Designing a minibinder for a Paenibacillus GyrI-like protein

This site on a GyrI-like domain-containing protein from Paenibacillus mixes aromatic rings with acidic side chains and glycine-containing loops. A binder has to cover the greasy surfaces while leaving the polar groups with partners or with access to water.

Target sequence: MNYRIETKESFQVFGIERVFQTSGDGDGPTTPGGLWQQCHANGEVERLATNAGELPVYLSKDLYKVHAVCSYRKTEKDTFPYMLCSFKSDSSKTEGYSEITIPSHTWAIFPSELFTWDQFNDSIESLYHRFYSEWLPTAGYEQVDGMEFEVYGGRDGLNYVELWFAVRKTS

The starting binder has 67 residues in three helices: MTEYEEAKEAFNKNKDKYEEKAIERAEENGLDEELAQLSLMQFYASFLNMAKRGLVKEALEYLKSYL

Computed backbone of the complex, before any changes:
Amino acid sequence: MNYRIETKESFQVFGIERVFQTSGDGDGPTTPGGLWQQCHANGEVERLATNAGELPVYLSKDLYKVHAVCSYRKTEKDTFPYMLCSFKSDSSKTEGYSEITIPSHTWAIFPSELFTWDQFNDSIESLYHRFYSEWLPTAGYEQVDGMEFEVYGGRDGLNYVELWFAVRKTS
Amino acid sequence: MTEYEEAKEAFNKNKDKYEEKAIERAEENGLDEELAQLSLMQFYASFLNMAKRGLVKEALEYLKSYL
Repeated sequence: MNYRIETKESFQVFGIERVFQTSGDGDGPTTPGGLWQQCHANGEVERLATNAGELPVYLSKDLYKVHAVCSYRKTEKDTFPYMLCSFKSDSSKTEGYSEITIPSHTWAIFPSELFTWDQFNDSIESLYHRFYSEWLPTAGYEQVDGMEFEVYGGRDGLNYVELWFAVRKTS
Repeated sequence: MTEYEEAKEAFNKNKDKYEEKAIERAEENGLDEELAQLSLMQFYASFLNMAKRGLVKEALEYLKSYL
């Protein structure tokens, strides 16, 4: 099973956050996917990518600039916070964005292979299946707060995604 | 078959329609085809995230609203 365990020191991300709920009664996008679509359409993803500046040196150069993080803070019952986010570096222009500090955690990281357009849905589904159904039940780890990142990258004209799950050892 | 599995199957059966819609939306907003494809990938990842959190009804409405 292709995965890695990394302990990462605290780092900052910044971007556009929403708190989503089961009812969907609010104005604007009612889902994380709706937020992505709105922000792509109105140029906010591109603007965030520009404001992100250079990726921090400890990250792969293959990463794109805009990612997502969820469950990074407590919210009301049956809701969760979701942020379209960039990793903060010294060159980042963060004014006007939400900014959060991600505490030091151990991360279970599940990278996809490079995939073609017609394979992306199966590729992404595979990562959730591998983590929740294959790895987590027997790994000796538990999730921390359900916090996870969707980290996007590209190489050789193909895309990939990594899912980062905050975990800690149960023993 | 769960509602989640039905939604995944519906997306897979209609992938060409989803792609056509993503490209159409990209053109309307001045985005290129590569960004349309990335946007659809992020859309699908978000659908999976919602479903795993038990937000299946919301995820299904989201899929229906895309087309």

All structures and outcomes here are computed from a model, so they are plausible but have not been checked by experiment.

Problem: What does K52->M, in the binder's second helix, do to the starting design?

Solution: Computed binding goes down. K52 rests against target Y128 and Y132 and forms a salt bridge with target E148. Methionine cannot pair with that charge, a possible cause, though the mutant has no reliably modelled placement.

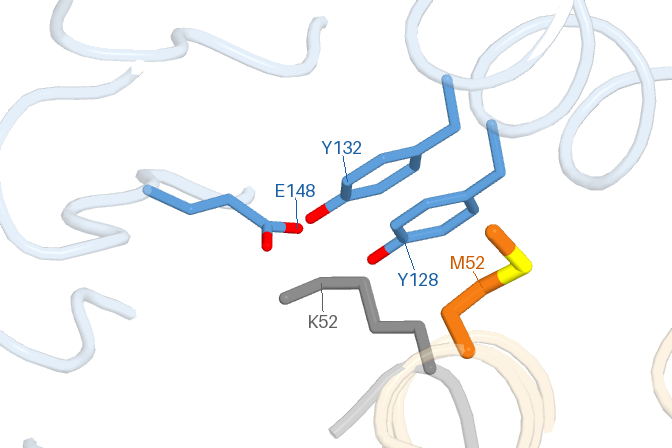
K52->M near target Y128, Y132 and E148, with the old side chain gray, the new one orange and target residues blue. In every panel, a dashed line is a polar contact in that particular model; the text counts only contacts that most of the models share.

Problem: How does the neighboring mutation R53->Q fare?

Solution: It ranks worse than the start. R53 hydrogen-bonds to target S71 and lies against target F80. The shorter glutamine may not reach both, but its modelled complex is too uncertain to tell.

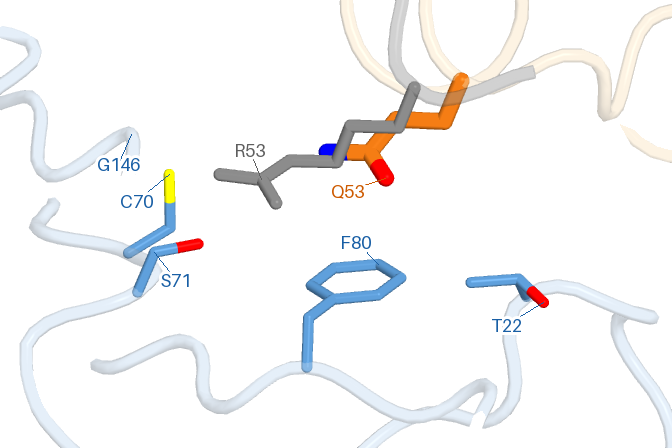
R53->Q near target T22, S71 and F80.

Problem: What happens with S46->G + M50->L + Y62->E, spanning the second and third helices?

Solution: This mutant comes out far ahead in the prediction and becomes the best design so far. S46 sat against target P32, which glycine only grazes. L50 keeps methionine's contacts with target T31 and P32 and adds F80. E62 preserves tyrosine's hydrogen bonds to the backbone of target G33 and G34 and adds one to T31. A carboxylate suits such backbone and hydroxyl donors, but no single mutation can take the credit.

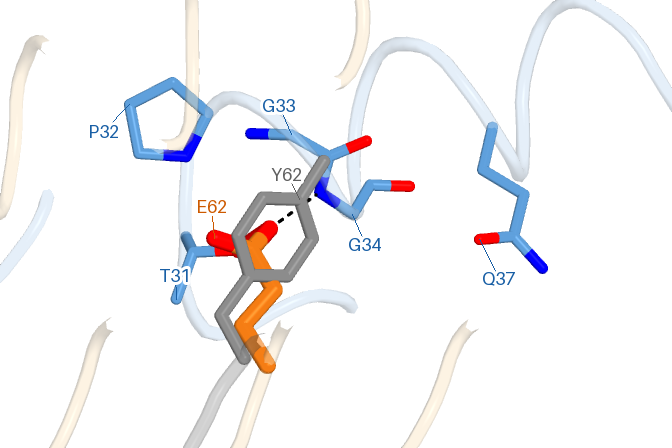
Y62->E near target T31, G33 and G34.

Problem: With those three carried forward, what does Q42->G do in the middle of the second helix?

Solution: Computed binding goes down sharply. Q42 fits against target W36 and Y152 and hydrogen-bonds to target H40. Glycine loses the bond and hardly reaches the rings, probably leaving a hollow.

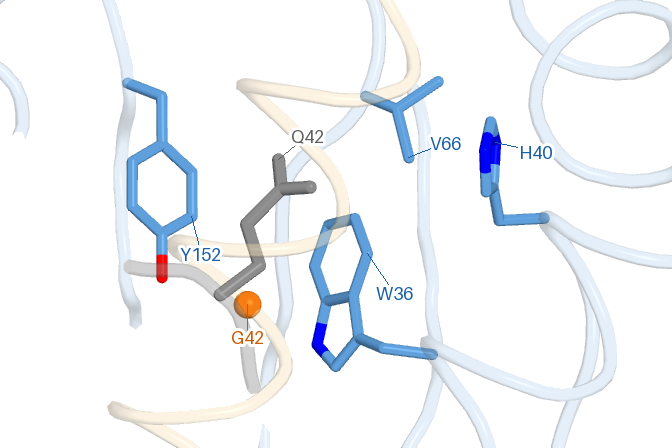
Q42->G near target W36, H40 and Y152.

Problem: What about L31->E, in the loop after the binder's first helix?

Solution: It ranks better and is kept. Neither side chain holds a steady contact with the target, so direct contacts do not explain the gain. Glutamate may simply suit an exposed loop.

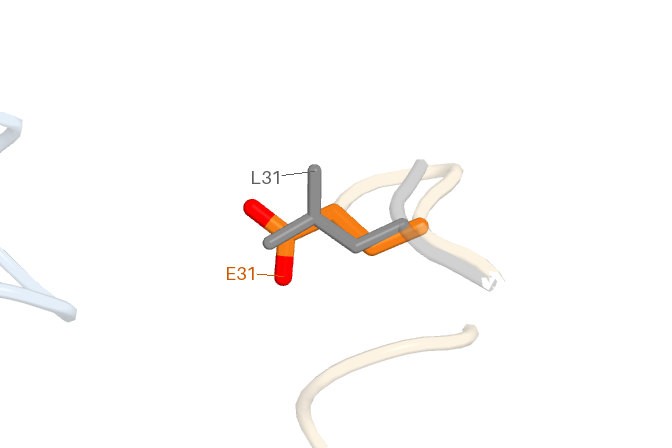
L31->E, with no target residue close enough to draw.

Problem: How does L50->M, restoring the starting residue, compare?

Solution: Computed binding goes up, making this the best design so far. Methionine keeps leucine's contacts with target T31, P32 and F80 and also reaches F20. Its longer, flexible chain probably fills this hydrophobic patch better. Elsewhere, binder N12 gains a hydrogen bond to target E125.

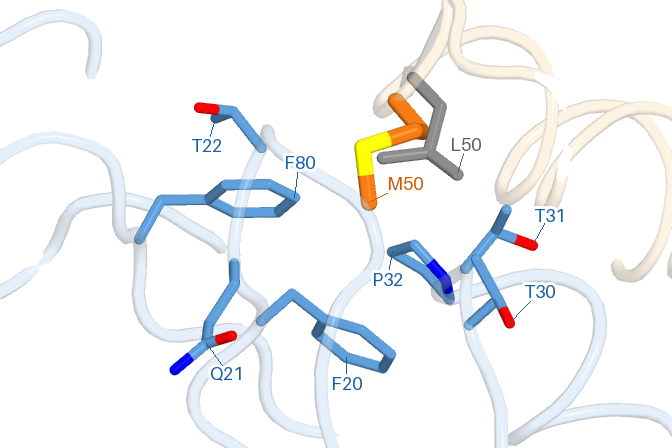
L50->M near target F20, T31, P32 and F80.

Problem: What follows from L35->I + E58->K + Y66->F, in the second and third helices?

Solution: The mutant ranks far worse. Position 35 has no lasting target contact either way, and both rings at 66 touch target Q37. K58 trades glutamate's closeness to the like-charged target D25 for backbone hydrogen bonds to target Q21 and G24. That looks helpful, so these local contacts do not explain the loss.

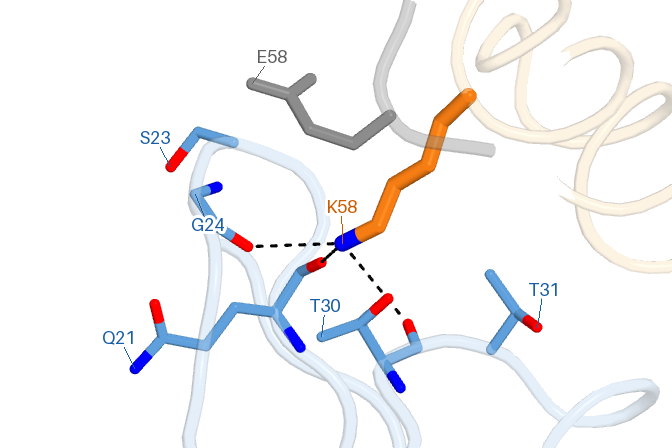
E58->K near target Q21, G24, T30 and T31.

Problem: How does N12->K + K15->M + Q37->Y, in the first two helices, fare?

Solution: It comes out far behind in the prediction. K12 replaces hydrogen bonds to target N121 and E125 with salt bridges to D122 and E125. M15 touches target W117 but loses lysine's bonds to target N121 and the backbone of W117 and D118. Y37 loses glutamine's bond to target N159. The lost bonds may outweigh the new charge pairs, though the three effects cannot be separated.

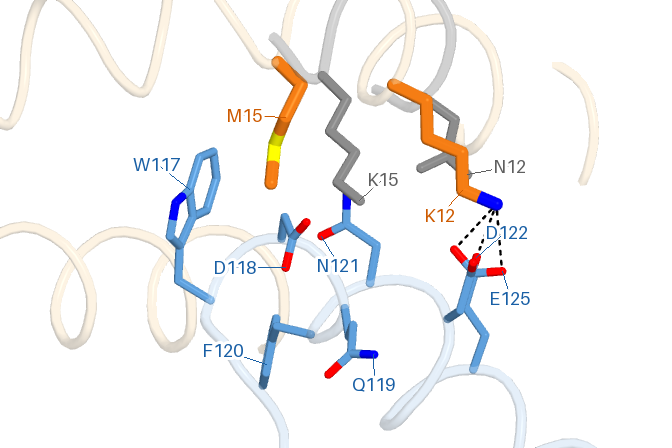
N12->K + K15->M near target W117, D118, N121, D122 and E125.

Problem: What does F43->M do in the second helix?

Solution: Computed binding goes down a long way. F43 lies on target G33, while methionine touches both G33 and Q37 of the target. Glycine leaves the backbone exposed, and a flat ring may cover it better than a flexible chain.

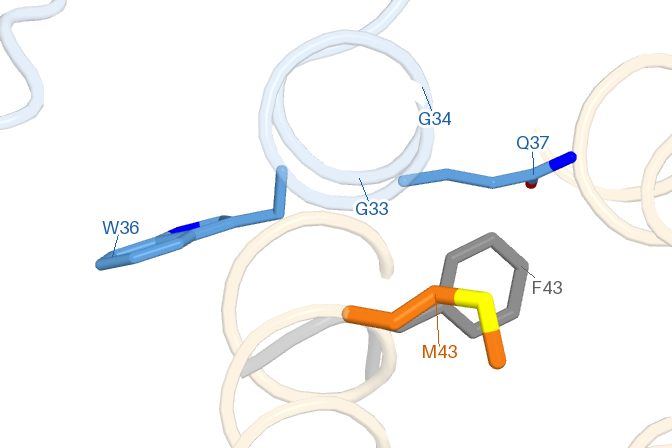
F43->M near target G33 and Q37.

Problem: And L38->H, earlier in that helix?

Solution: This one ranks worse. Leucine contacts target Y64 and Y152. Histidine keeps the first, loses the second and hydrogen-bonds to target N159, apparently a poor trade for hydrophobic contact with both rings.

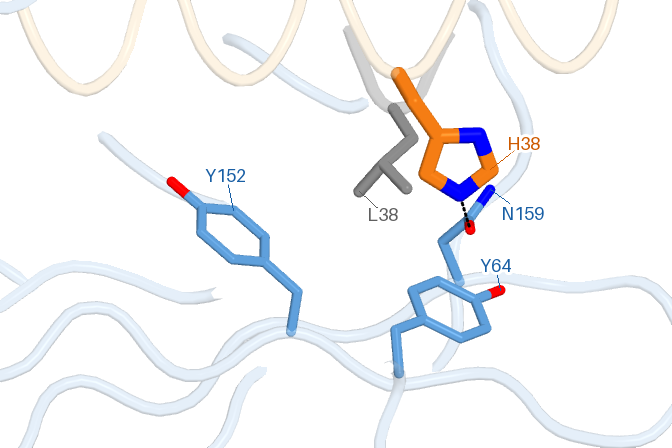
L38->H near target Y64, Y152 and N159.

Problem: What comes of N49->Y, also in the second helix?

Solution: The prediction puts it behind. Asparagine touches target Y82, whereas tyrosine meets target C70, F80 and E148 and hydrogen-bonds to S71. Binder L48 loses contact with target I124, suggesting that the bulky ring disturbs the helix's fit.

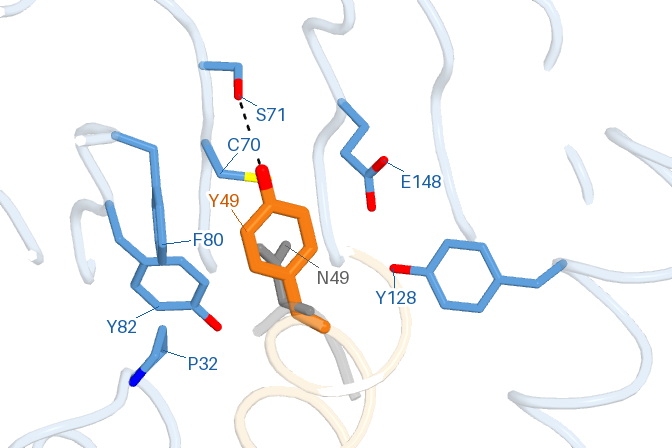
N49->Y near target C70, S71, F80, Y82 and E148.

Problem: What does E58->K do alone?

Solution: It ranks far worse, even without its earlier companions. Lysine removes the like-charge pairing with target D25 and bonds to the backbone of target Q21 and T30. Yet in both K58 mutants, binder N12, K15 and E19 each lose a contact, so the binder may shift at the first helix's expense.

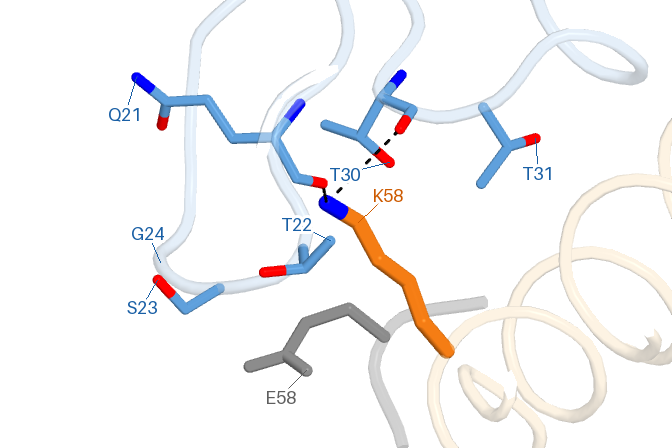
E58->K near target Q21, T30 and T31.

Problem: How does R53->M, at the end of the second helix, compare?

Solution: Computed binding goes down. Methionine stays on target F80 but loses arginine's contact with target T22 and its hydrogen bond to S71. Together with the glutamine mutant, this suggests that both length and a polar tip matter.

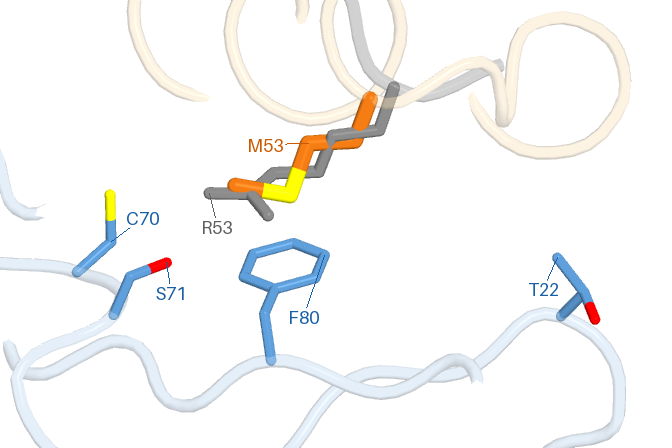
R53->M near target T22, S71 and F80.

Problem: What happens with Q42->M?

Solution: The mutant falls far behind in the prediction. Methionine retains contact with target W36 and Y152 and adds H67, but lacks the hydrogen bond to target H40. Glycine lacks it too, so filling the space is probably not enough.

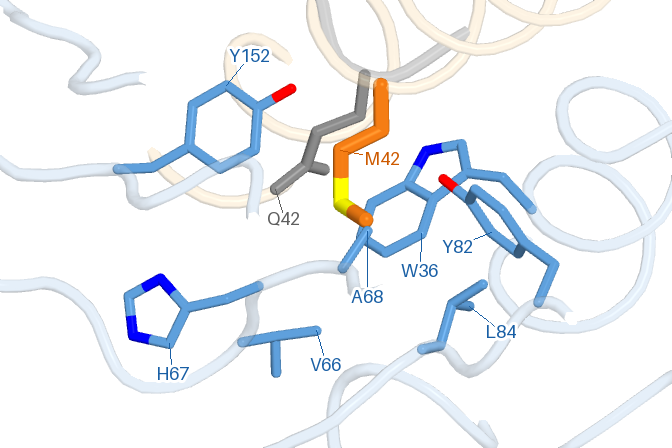
Q42->M near target W36, H67 and Y152.

Problem: Where does K8->H, in the first helix, rank?

Solution: It ranks worse. Lysine touches target E125, and histidine adds contacts with target N121 and D122, including a hydrogen bond to the latter. Binder N12 and K15 each lose a hydrogen bond, which may cost more, as may removing a positive charge near acidic residues.

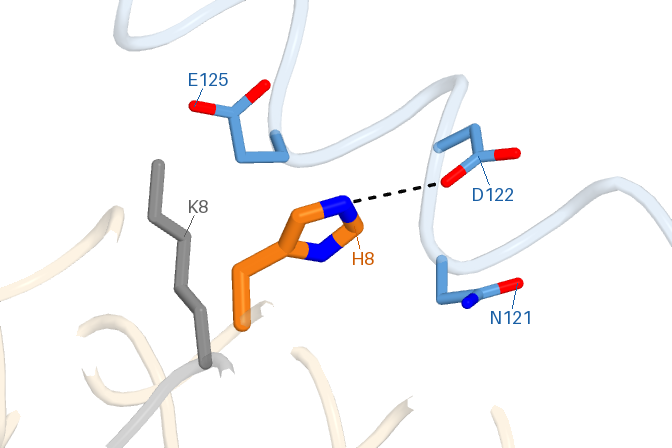
K8->H near target N121, D122 and E125.

Problem: What is the effect of F43->L?

Solution: Computed binding goes down. Leucine keeps the contact with target G33 and adds target Q37, as methionine does. Hydrophobicity alone does not seem to replace the ring.

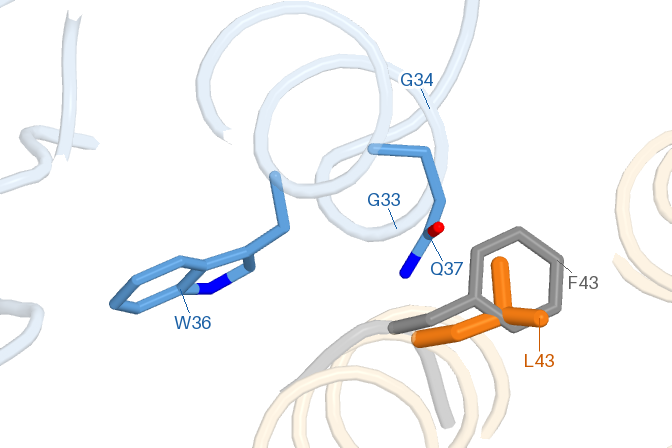
F43->L near target G33 and Q37.

Problem: How does M41->E, in the second helix, turn out?

Solution: It comes out behind in the prediction. Methionine nestles among target F115, F120 and I124. Glutamate loses the isoleucine and hydrogen-bonds to target N159, which probably does not repay placing a charge among nonpolar rings.

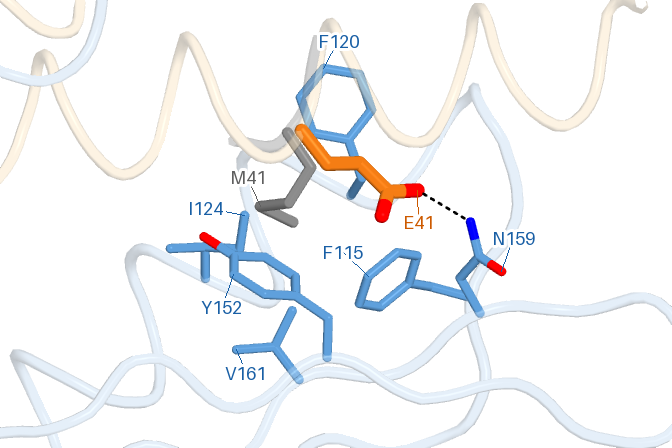
M41->E near target F115, F120, I124 and N159.

Problem: What about F43->H?

Solution: This mutant ranks far worse. Histidine also keeps target G33 and adds target Q37, while binder F11, N12 and K15 lose contacts. All three replacements fit a preference for a large nonpolar ring, though the local contacts do not establish why.

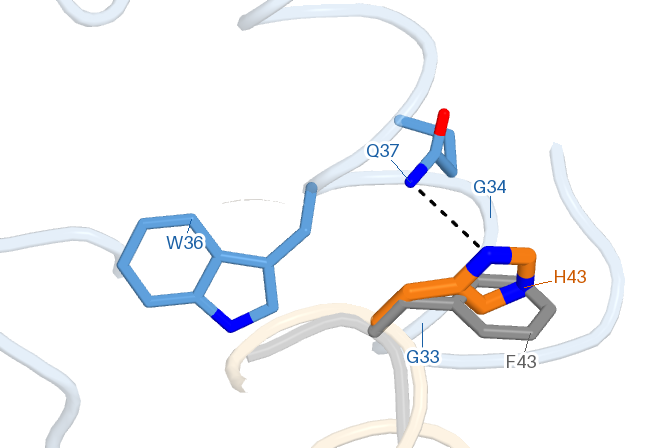
F43->H near target G33 and Q37.

The best design overall carries S46->G + Y62->E + L31->E, with M50 restored. It ranks far better than the start, and its interface is predicted with confidence.

Final sequence: MTEYEEAKEAFNKNKDKYEEKAIERAEENGEDEELAQLSLMQFYAGFLNMAKRGLVKEALEELKSYL

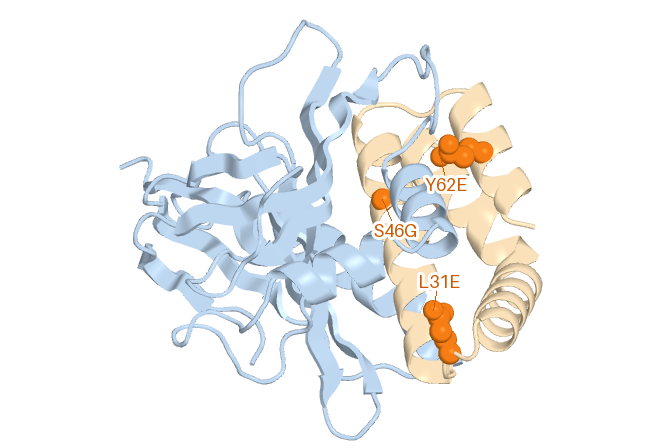
The final complex, with the target pale blue, the binder pale orange and side chains that differ from the start as orange spheres.

The predictions favor a second helix that matches the site's mixed chemistry. Its nonpolar positions are L38 against target Y64 and Y152, M41 among target F115, F120 and I124, F43 over target G33, and M50 reaching target F20 and F80. Its polar anchors are Q42 to target H40, K52 to target E148 and R53 to target S71.

On the flanks, the predictions favor keeping K8, N12 and K15 along the target stretch from W117 to E125, and glutamate at binder positions 31 and 58. They also favor a small G46 with E62 bonding around target T31, although those two are only tested together. They disfavor charge at binder position 41, tyrosine's bulk at 49, lysine at 58 and methionine in place of a polar anchor. Extra local contacts often accompany lower computed binding when the first helix loses its own, so each mutation is best judged across the whole interface.